# Antibody Fv variants against a Vibrio YqcC-like domain

The binder covers a largely helical surface on a YqcC-like domain-containing protein from Vibrio. This surface includes a loop with accessible backbone, the short helix after it, the acidic C-terminal helix and a small part of the N-terminal helix.

Target sequence: MANNQQMKVFLEQLTGQMRVLQLWQSTRPDKHLLESNQPFAVDTLQPHEWLQWIFIPKMADLIEREMPLPTGFCLTPYFEESWKSNHEYHELIDLIRAIDEECA

Starting Fv: VH: EVQLVQSGAEVKKPGESLKISCKGSGYDFTKRYIGWVRQMPGKGLEWMGIIFPGGGIILYSPSFQGQVTISADKSITTAYLQWSSLKASDTAMYYCARTLGKSGSQGLGLWGQGTLVTVSS VL: DIVMTQTPLSSPVTLGQPASISCRSSQSLVTVIGKNRLSWLQQRPGQPPRLLIYEASKRASGVPDRFSGSGAGTDFTLKISRVEAEDVGVYYCMQGRHDPHTFGGGTKVEIK

Here is the predicted structure of the unmutated complex.
Amino acid sequence: MANNQQMKVFLEQLTGQMRVLQLWQSTRPDKHLLESNQPFAVDTLQPHEWLQWIFIPKMADLIEREMPLPTGFCLTPYFEESWKSNHEYHELIDLIRAIDEECA
Amino acid sequence: EVQLVQSGAEVKKPGESLKISCKGSGYDFTKRYIGWVRQMPGKGLEWMGIIFPGGGIILYSPSFQGQVTISADKSITTAYLQWSSLKASDTAMYYCARTLGKSGSQGLGLWGQGTLVTVSS
Amino acid sequence: DIVMTQTPLSSPVTLGQPASISCRSSQSLVTVIGKNRLSWLQQRPGQPPRLLIYEASKRASGVPDRFSGSGAGTDFTLKISRVEAEDVGVYYCMQGRHDPHTFGGGTKVEIK
Repeated sequence: MANNQQMKVFLEQLTGQMRVLQLWQSTRPDKHLLESNQPFAVDTLQPHEWLQWIFIPKMADLIEREMPLPTGFCLTPYFEESWKSNHEYHELIDLIRAIDEECA
Repeated sequence: EVQLVQSGAEVKKPGESLKISCKGSGYDFTKRYIGWVRQMPGKGLEWMGIIFPGGGIILYSPSFQGQVTISADKSITTAYLQWSSLKASDTAMYYCARTLGKSGSQGLGLWGQGTLVTVSS
Repeated sequence: DIVMTQTPLSSPVTLGQPASISCRSSQSLVTVIGKNRLSWLQQRPGQPPRLLIYEASKRASGVPDRFSGSGAGTDFTLKISRVEAEDVGVYYCMQGRHDPHTFGGGTKVEIK
């Protein structure tokens, strides 16, 4: 089972790094953009928006409710491809890899 | 059981094309990276590139970019390494290897048996 | 590309004695969460490589406890506490922190 306390730390670090890199938004996207049926909402959201508005809230809710964390997802390939030219996001990639490893 | 089984040895001439295979079994093929590693006769290991079959994402070492094609067919759980025009300098043992975990950064935990490719006139 | 430098190139060892292999990377391999993305592989004569150590110090499944890894940042060490006949082969370090991943040049361990 994934460690919920460790995941909480990773999500906090991810949020902090996203703020430092000016990727954290103050205004939520329109509701319909959050309702995509596509993986990572690739048709409606940027990668950092998917993290902020879909992934992080979902994981935080599971942690708060003391639910088991899901193990059926893989984040790393999508973010490595999306950010392959953005060397400044390297530390975000480190955290994303750690999240995937925690939910093995 | 979890394993990677590679296609058999190849003897080719310069200029010929070649596609060698690496079939994964016993695990979810779409949840791990597959890397390709070259070992020239009597030499060390060289990282060629890696693919995530679940998303079709490929990263090449600069030394191999444009020299080979890495691909996968997830319907038959098989990764491929391909040359359009072989050179004598391509003579080597080629390994496929699967990453230990989902992220690709923890190391290469499972190795195929190798495919010897010999290219000579 | 990150250069991985192994020393020694060859390590002849008396059976039952320890062996120590060094790997130095041209850049730090530590992540923001404190993990070192360094692994060690063993290649016995005529065989494919086998994972021994990952994250600098964790033994892979089925690896005897006579193998241990240590180090952080740019300097790493693989130790074999008591070399056995089946430990003959070439040992490689590999980094997974920076793209592309790279191998060290290898260290040959042999019985003298």

Binder residues are always marked heavy or light, and numbering runs sequentially along each chain rather than following an antibody scheme. All structures here are computed, and every effect on binding is a judgment drawn from a model's assessment of the interface, with nothing measured.

In the starting complex, heavy CDR1 and CDR2 lie over target Cys74, Pro77, Glu80 and Glu81. Heavy CDR3 reaches both the loop and the C-terminal helix, while light CDR1 runs along that helix from target Glu91 to Glu101. Each step mutates the template, meaning the best design so far, and is compared with it.

## Step 1: heavy Ile57 to Val, heavy Ser103 to Tyr

Heavy Ile57 to Val with heavy Ser103 to Tyr comes out far behind in the prediction. In the template, heavy Ile57 rests on target Pro77 and Glu81, while heavy Ser103 fits against target Arg97 and hydrogen-bonds to Glu101. The variant cannot be placed reliably, and this step cannot separate the two mutations. The starting design remains the template.

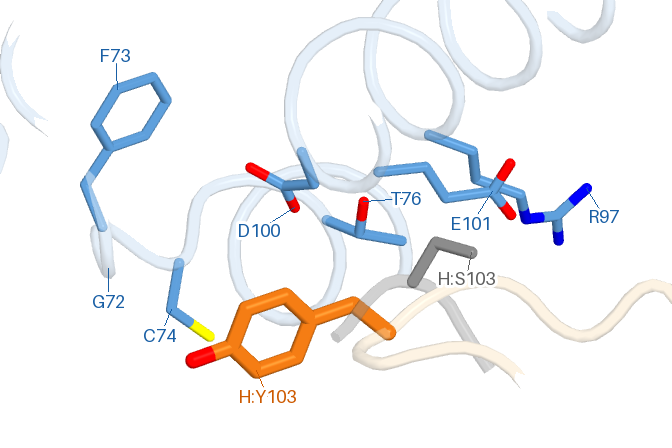
Heavy Ser103 to Tyr near target Arg97, Asp100 and Glu101, with the old side chain gray, the new one orange and target residues blue. These views use one predicted model apiece and draw its polar contacts as dashes; the text counts only contacts that most of the models share.

## Step 2: heavy Lys31 to Arg, heavy Tyr33 to Phe

Together, heavy Lys31 to Arg and heavy Tyr33 to Phe are predicted to be beneficial. The lysine only grazes target Gly72, whereas the arginine settles against it. The phenylalanine gives up the tyrosine's hydrogen bond to target Glu80 and lies on Thr76 and Pro77. Farther away, light Arg97 loses a hydrogen bond to target His90 and gains one from its backbone to target Arg97. Closer packing may explain the gain, though neither mutation is isolated. Both enter the template.

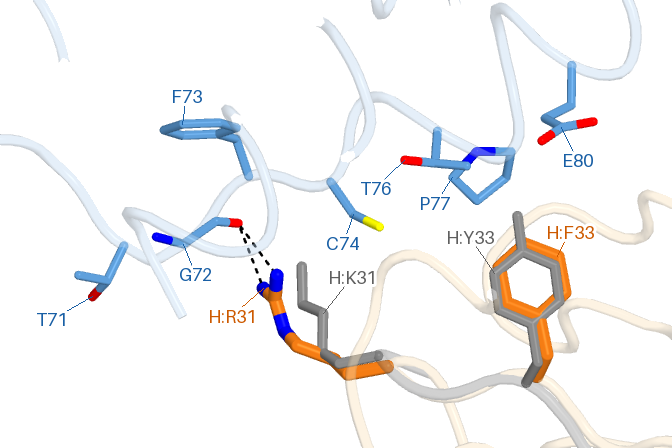
Heavy Lys31 to Arg and heavy Tyr33 to Phe, beside target Gly72, Thr76, Pro77 and Glu80.

## Step 3: heavy Ser105 to Pro

Heavy Ser105 to Pro is predicted to be strongly deleterious and is dropped. The serine touches target Arg97 and hydrogen-bonds to it, while the proline variant has no dependable pose. Proline removes the hydroxyl and restricts the backbone, either of which could upset heavy CDR3.

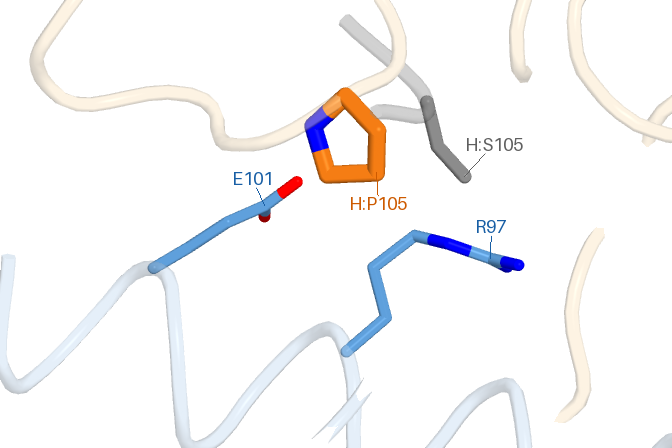
Heavy Ser105 to Pro, with target Arg97 and Glu101.

## Step 4: light Arg37 to Asn

With light Arg37 to Asn, the design falls far behind in the prediction. The arginine forms a salt bridge with target Glu101, and the variant yields no trustworthy complex. A short, neutral asparagine probably cannot replace that charge, which may also offset the nearby acid, light Glu55. The template keeps its arginine.

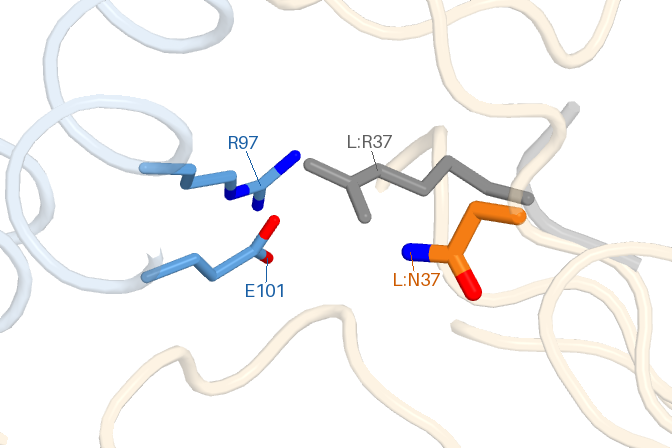
Light Arg37 to Asn, overlaid on the template's pose beside target Arg97 and Glu101.

## Step 5: heavy Ile57 to Phe, light Ile33 to Val

The pairing of heavy Ile57 to Phe and light Ile33 to Val comes out ahead in the prediction. Heavy position 57 shifts from target Pro77 and Glu81 to Glu80 and Glu81, whose methylene groups can support a flat ring. Light Val33 retains target Phe10 and Ala98 and adds Leu95. Heavy Lys102 also gains a hydrogen bond to the backbone of target Thr71, although light CDR3 loses contacts, including the salt bridge from light Asp99 to target Arg97. Either mutation could supply the benefit, and both are carried forward.

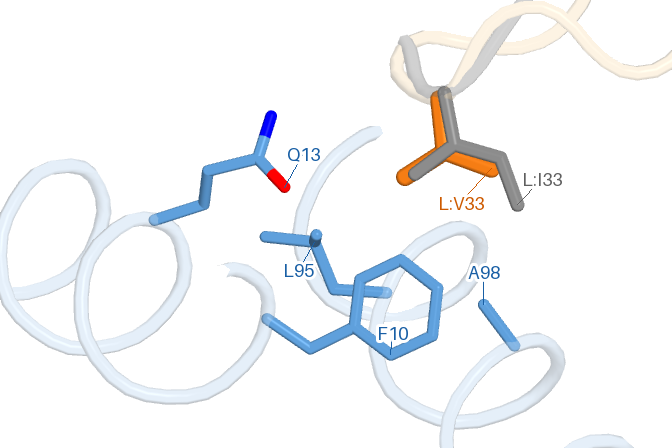
Light Ile33 to Val among target Phe10, Gln13, Leu95 and Ala98.

## Step 6: heavy Gln106 to Leu

Changing heavy Gln106 to Leu is predicted to be deleterious, so the template stands. Both side chains lie against target Glu101, but a polar amide is plausibly a better neighbour for a carboxylate. Elsewhere, heavy Arg31 loses a hydrogen bond to target Thr71 and light Val33 leaves target Leu95, while light Asp99 regains its salt bridge.

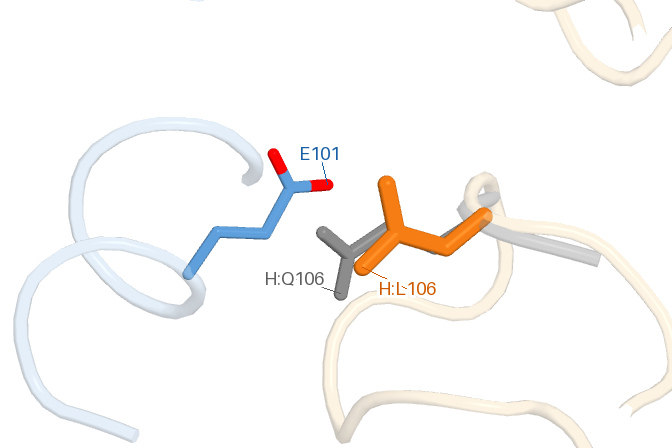
Heavy Gln106 to Leu next to target Glu101.

## Step 7: heavy Ser103 to Tyr

On its own, heavy Ser103 to Tyr lands far behind in the prediction and is set aside. The serine sits against target Arg97 and Glu101, hydrogen-bonding to the latter, and the tyrosine variant cannot be positioned with confidence. The site probably lacks room for a ring. This mutation could account for step 1, leaving the effect of heavy Val57 unknown.

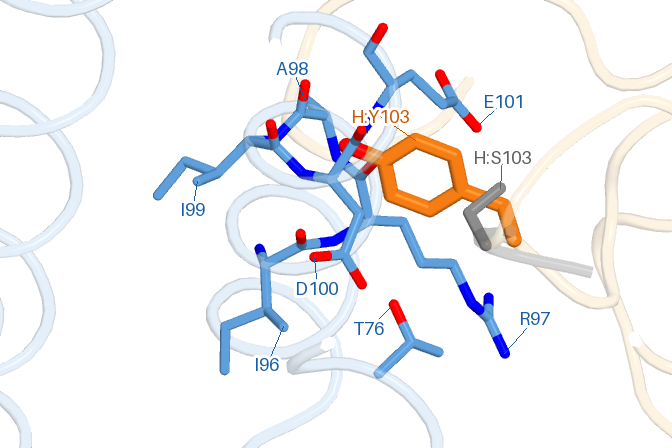
Heavy Ser103 to Tyr, overlaid on the template's pose near target Thr76, Arg97, Asp100 and Glu101.

## Step 8: heavy Phe33 to Tyr

Returning heavy Phe33 to Tyr is predicted to be beneficial, and the template takes it up. The ring stays on target Pro77 while the hydroxyl restores the hydrogen bond to Glu80. This apparently outweighs a lost bond between the backbone of light Val32 and target Asp94. It also suggests that heavy Arg31 drives the gain in step 2, although the background differs.

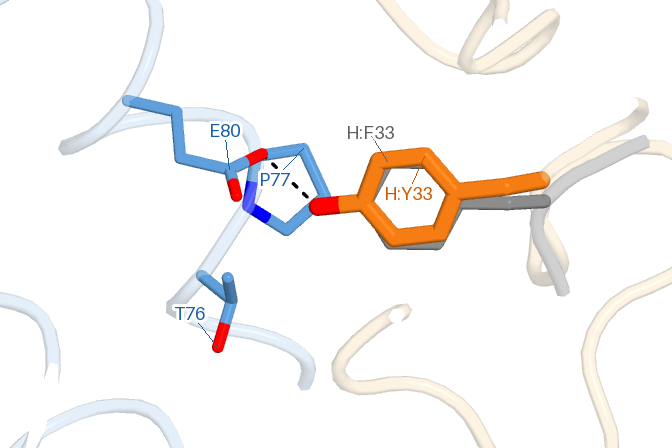
Heavy Phe33 to Tyr, with target Thr76, Pro77 and Glu80.

## Step 9: heavy Phe52 to Val, light Thr31 to Tyr

The prediction puts heavy Phe52 to Val with light Thr31 to Tyr far behind. In the template, heavy Phe52 covers target Cys74 and Pro77, and light Thr31 meets target Asp94. The variant's placement is too uncertain to read. Lost aromatic packing, crowding by the tyrosine or both could be responsible, and neither mutation is kept.

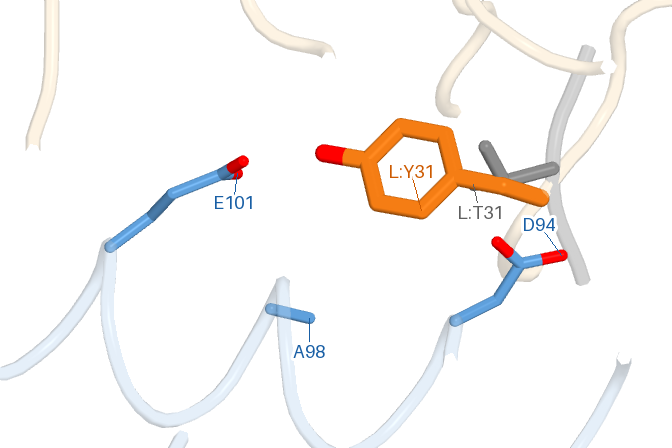
Light Thr31 to Tyr near target Asp94, Ala98 and Glu101.

## Step 10: heavy Phe52 to Leu, light Arg97 to His

Heavy Phe52 to Leu plus light Arg97 to His is predicted to be strongly deleterious. The leucine holds target Pro77 but loses Cys74. The histidine only brushes target Asp94 and Arg97, where the arginine makes a salt bridge to target Asp94 and a hydrogen bond to His90. Both sites lose contacts, so the cost cannot be assigned to one. The template is unchanged.

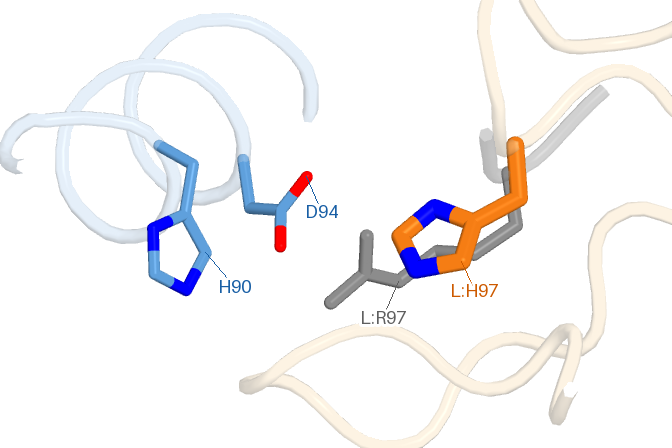
Light Arg97 to His beside target His90 and Asp94.

## Step 11: heavy Lys102 to Tyr

Heavy Lys102 to Tyr comes out far behind in the prediction and is discarded. The lysine lies along target Cys74 and Asp100 and hydrogen-bonds to the backbone of Thr71, Phe73 and Cys103. Tyrosine touches target Gly72, Cys74 and Ala104 but makes none of those bonds. An ammonium group can donate to several carbonyls at once, which probably explains why ring packing is a poor substitute.

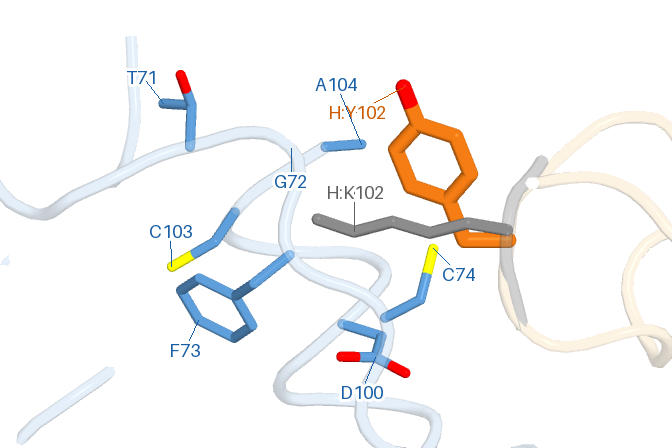
Heavy Lys102 to Tyr among target Thr71, Phe73, Cys74, Asp100 and Cys103.

## Step 12: heavy Ser105 to Arg

The predicted effect of heavy Ser105 to Arg is neutral, and the template retains serine. The hydrogen bond to target Arg97 gives way to a salt bridge with target Glu80, but the new side chain also presses its positive charge close to target Arg97. These effects may cancel. Since a long residue fits, size alone is unlikely to explain the proline result.

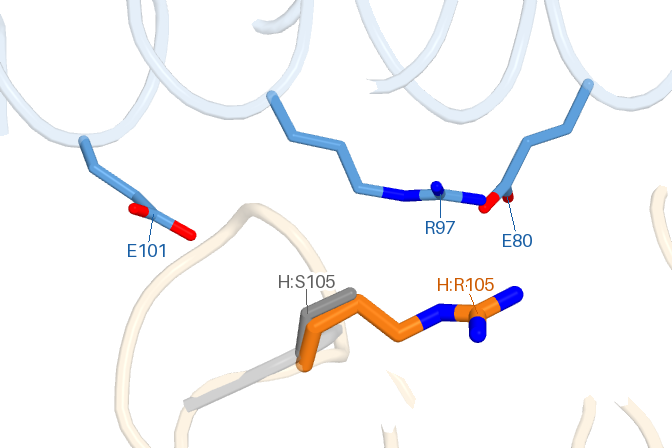
Heavy Ser105 to Arg, with target Glu80, Arg97 and Glu101.

## Step 13: heavy Tyr33 to Val, heavy Phe52 to Tyr

Combining heavy Tyr33 to Val and heavy Phe52 to Tyr is predicted to be severely deleterious. The valine scarcely reaches target Pro77 and cannot bond to Glu80, while heavy Tyr52 preserves the contacts with target Cys74 and Pro77. Heavy Phe57 moves off target Glu80 onto Phe40, Pro77 and Tyr78. The contacts point toward the valine, but a cost from the added hydroxyl is not excluded. Both mutations are dropped.

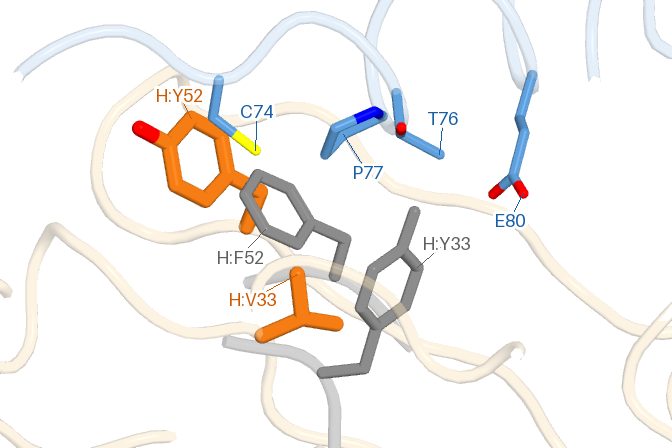
Heavy Tyr33 to Val and heavy Phe52 to Tyr, near target Cys74, Thr76, Pro77 and Glu80.

## Step 14: heavy Phe57 to His, light Arg37 to Val

A variant with heavy Phe57 to His and light Arg37 to Val comes out behind in the prediction. The histidine adds contact with target Pro77 and hydrogen bonds to Glu80 and Glu81. The valine has no lasting contact, so the arginine's salt bridge to target Glu101 is gone, and heavy Ser105 also loses its bond to target Arg97. In light of step 4, the missing charge is the likelier cause. The template stays as it is.

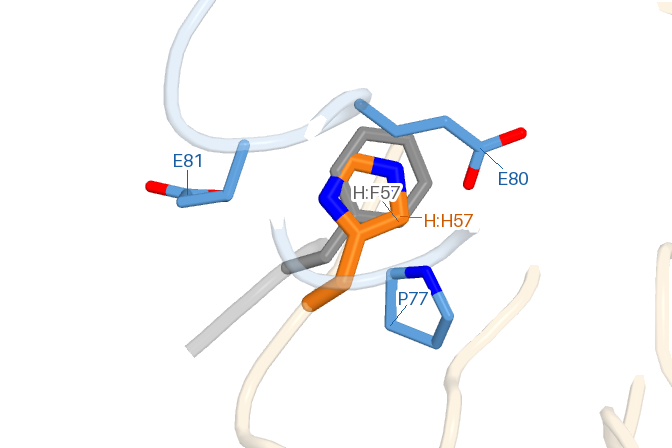
Heavy Phe57 to His beside target Pro77, Glu80 and Glu81.

## Step 15: heavy Gly56 to Glu, light Val33 to Ala

Heavy Gly56 to Glu with light Val33 to Ala comes out about level in the prediction, and neither is adopted. The glutamate brings a like charge near target Glu81, and the alanine keeps target Phe10 but loses Leu95 and Ala98. Neighbours may compensate: the backbone of light Val32 bonds to target Gln13, and light Lys35 now touches target Ala98.

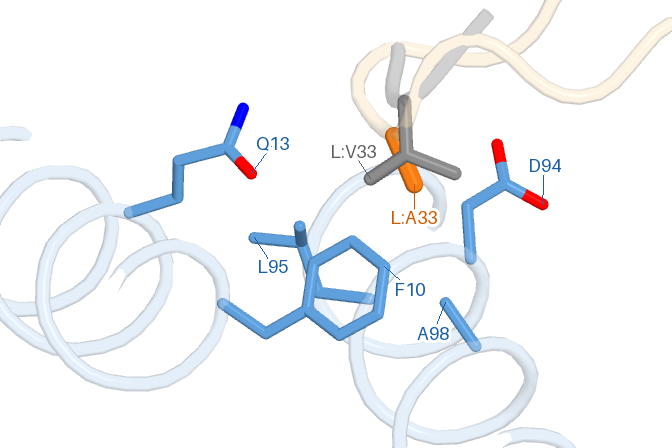
Light Val33 to Ala, with target Phe10, Gln13, Leu95 and Ala98.

## Step 16: light Val33 to Lys

Mutating light Val33 to Lys is predicted to be highly deleterious, so valine stays. It occupies the nonpolar patch of target Phe10, Leu95 and Ala98, and no reliable complex emerges with lysine. A long, charged side chain probably suits this patch poorly, whereas isoleucine, valine and alanine are all accommodated.

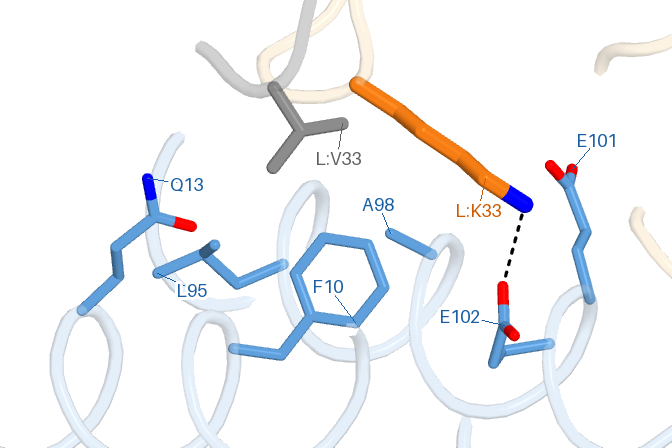
Light Val33 to Lys near target Phe10, Leu95, Ala98 and Glu102.

## Step 17: heavy Gly56 to Pro

Heavy Gly56 to Pro comes out ahead in the prediction and joins the template. Glycine makes only glancing contact with target Glu81, while the proline ring rests against it without adding charge. Proline may also stiffen heavy CDR2 in a useful shape, though contacts alone cannot show that.

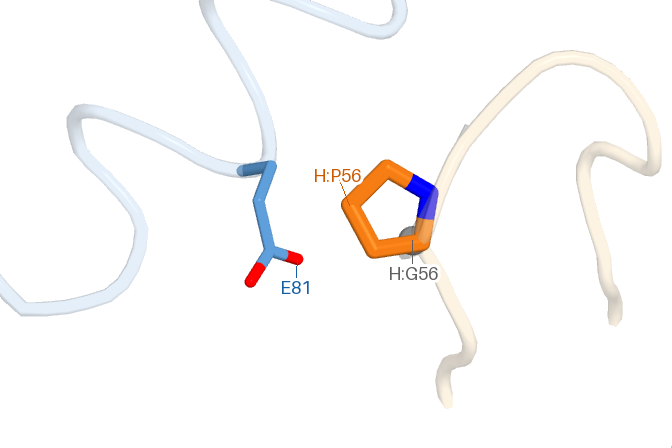
Heavy Gly56 to Pro next to target Glu81.

## The resulting design

The template after step 17 is the best of the series. It comes out far ahead of the start in the prediction, with a confidently modelled interface. It carries heavy Lys31 to Arg, heavy Gly56 to Pro, heavy Ile57 to Phe and light Ile33 to Val.

Final Fv: VH: EVQLVQSGAEVKKPGESLKISCKGSGYDFTRRYIGWVRQMPGKGLEWMGIIFPGGPFILYSPSFQGQVTISADKSITTAYLQWSSLKASDTAMYYCARTLGKSGSQGLGLWGQGTLVTVSS VL: DIVMTQTPLSSPVTLGQPASISCRSSQSLVTVVGKNRLSWLQQRPGQPPRLLIYEASKRASGVPDRFSGSGAGTDFTLKISRVEAEDVGVYYCMQGRHDPHTFGGGTKVEIK

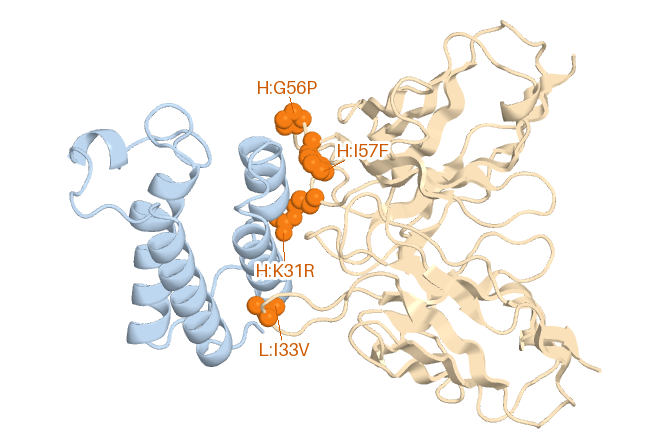
The whole final complex, with the target pale blue, the binder pale orange and side chains that differ from the start as orange spheres.

## What this target wants from a binder

At the target loop, the predictions favor long, basic side chains that donate hydrogen bonds to backbone. Heavy Lys102 links target Thr71 and Phe73 with Cys103, and heavy Arg31 reaches target Thr71 and Gly72. Over target Cys74 and the following helix they favor rings: heavy Phe52 on target Cys74 and Pro77, heavy Tyr33 with its hydroxyl on target Glu80, and heavy Pro56 and Phe57 against target Glu81.

Along the C-terminal helix, the favored designs pair acids with positive charges, placing light Lys35 and Arg37 at target Glu101 and light Arg97 at target Asp94. They surround target Glu101 with polar neighbours, the small heavy Ser103 and the amide of heavy Gln106. The patch of target Phe10, Leu95 and Ala98 takes a compact nonpolar residue such as light Val33.

The predictions argue against tyrosine at heavy 102 or 103, proline at heavy 105, leucine at heavy 106, lysine at light 33 and loss of light Arg37. Variants that remove the ring at heavy 33 or 52, or replace light Arg97, also fall far behind, although that evidence comes only from paired mutations.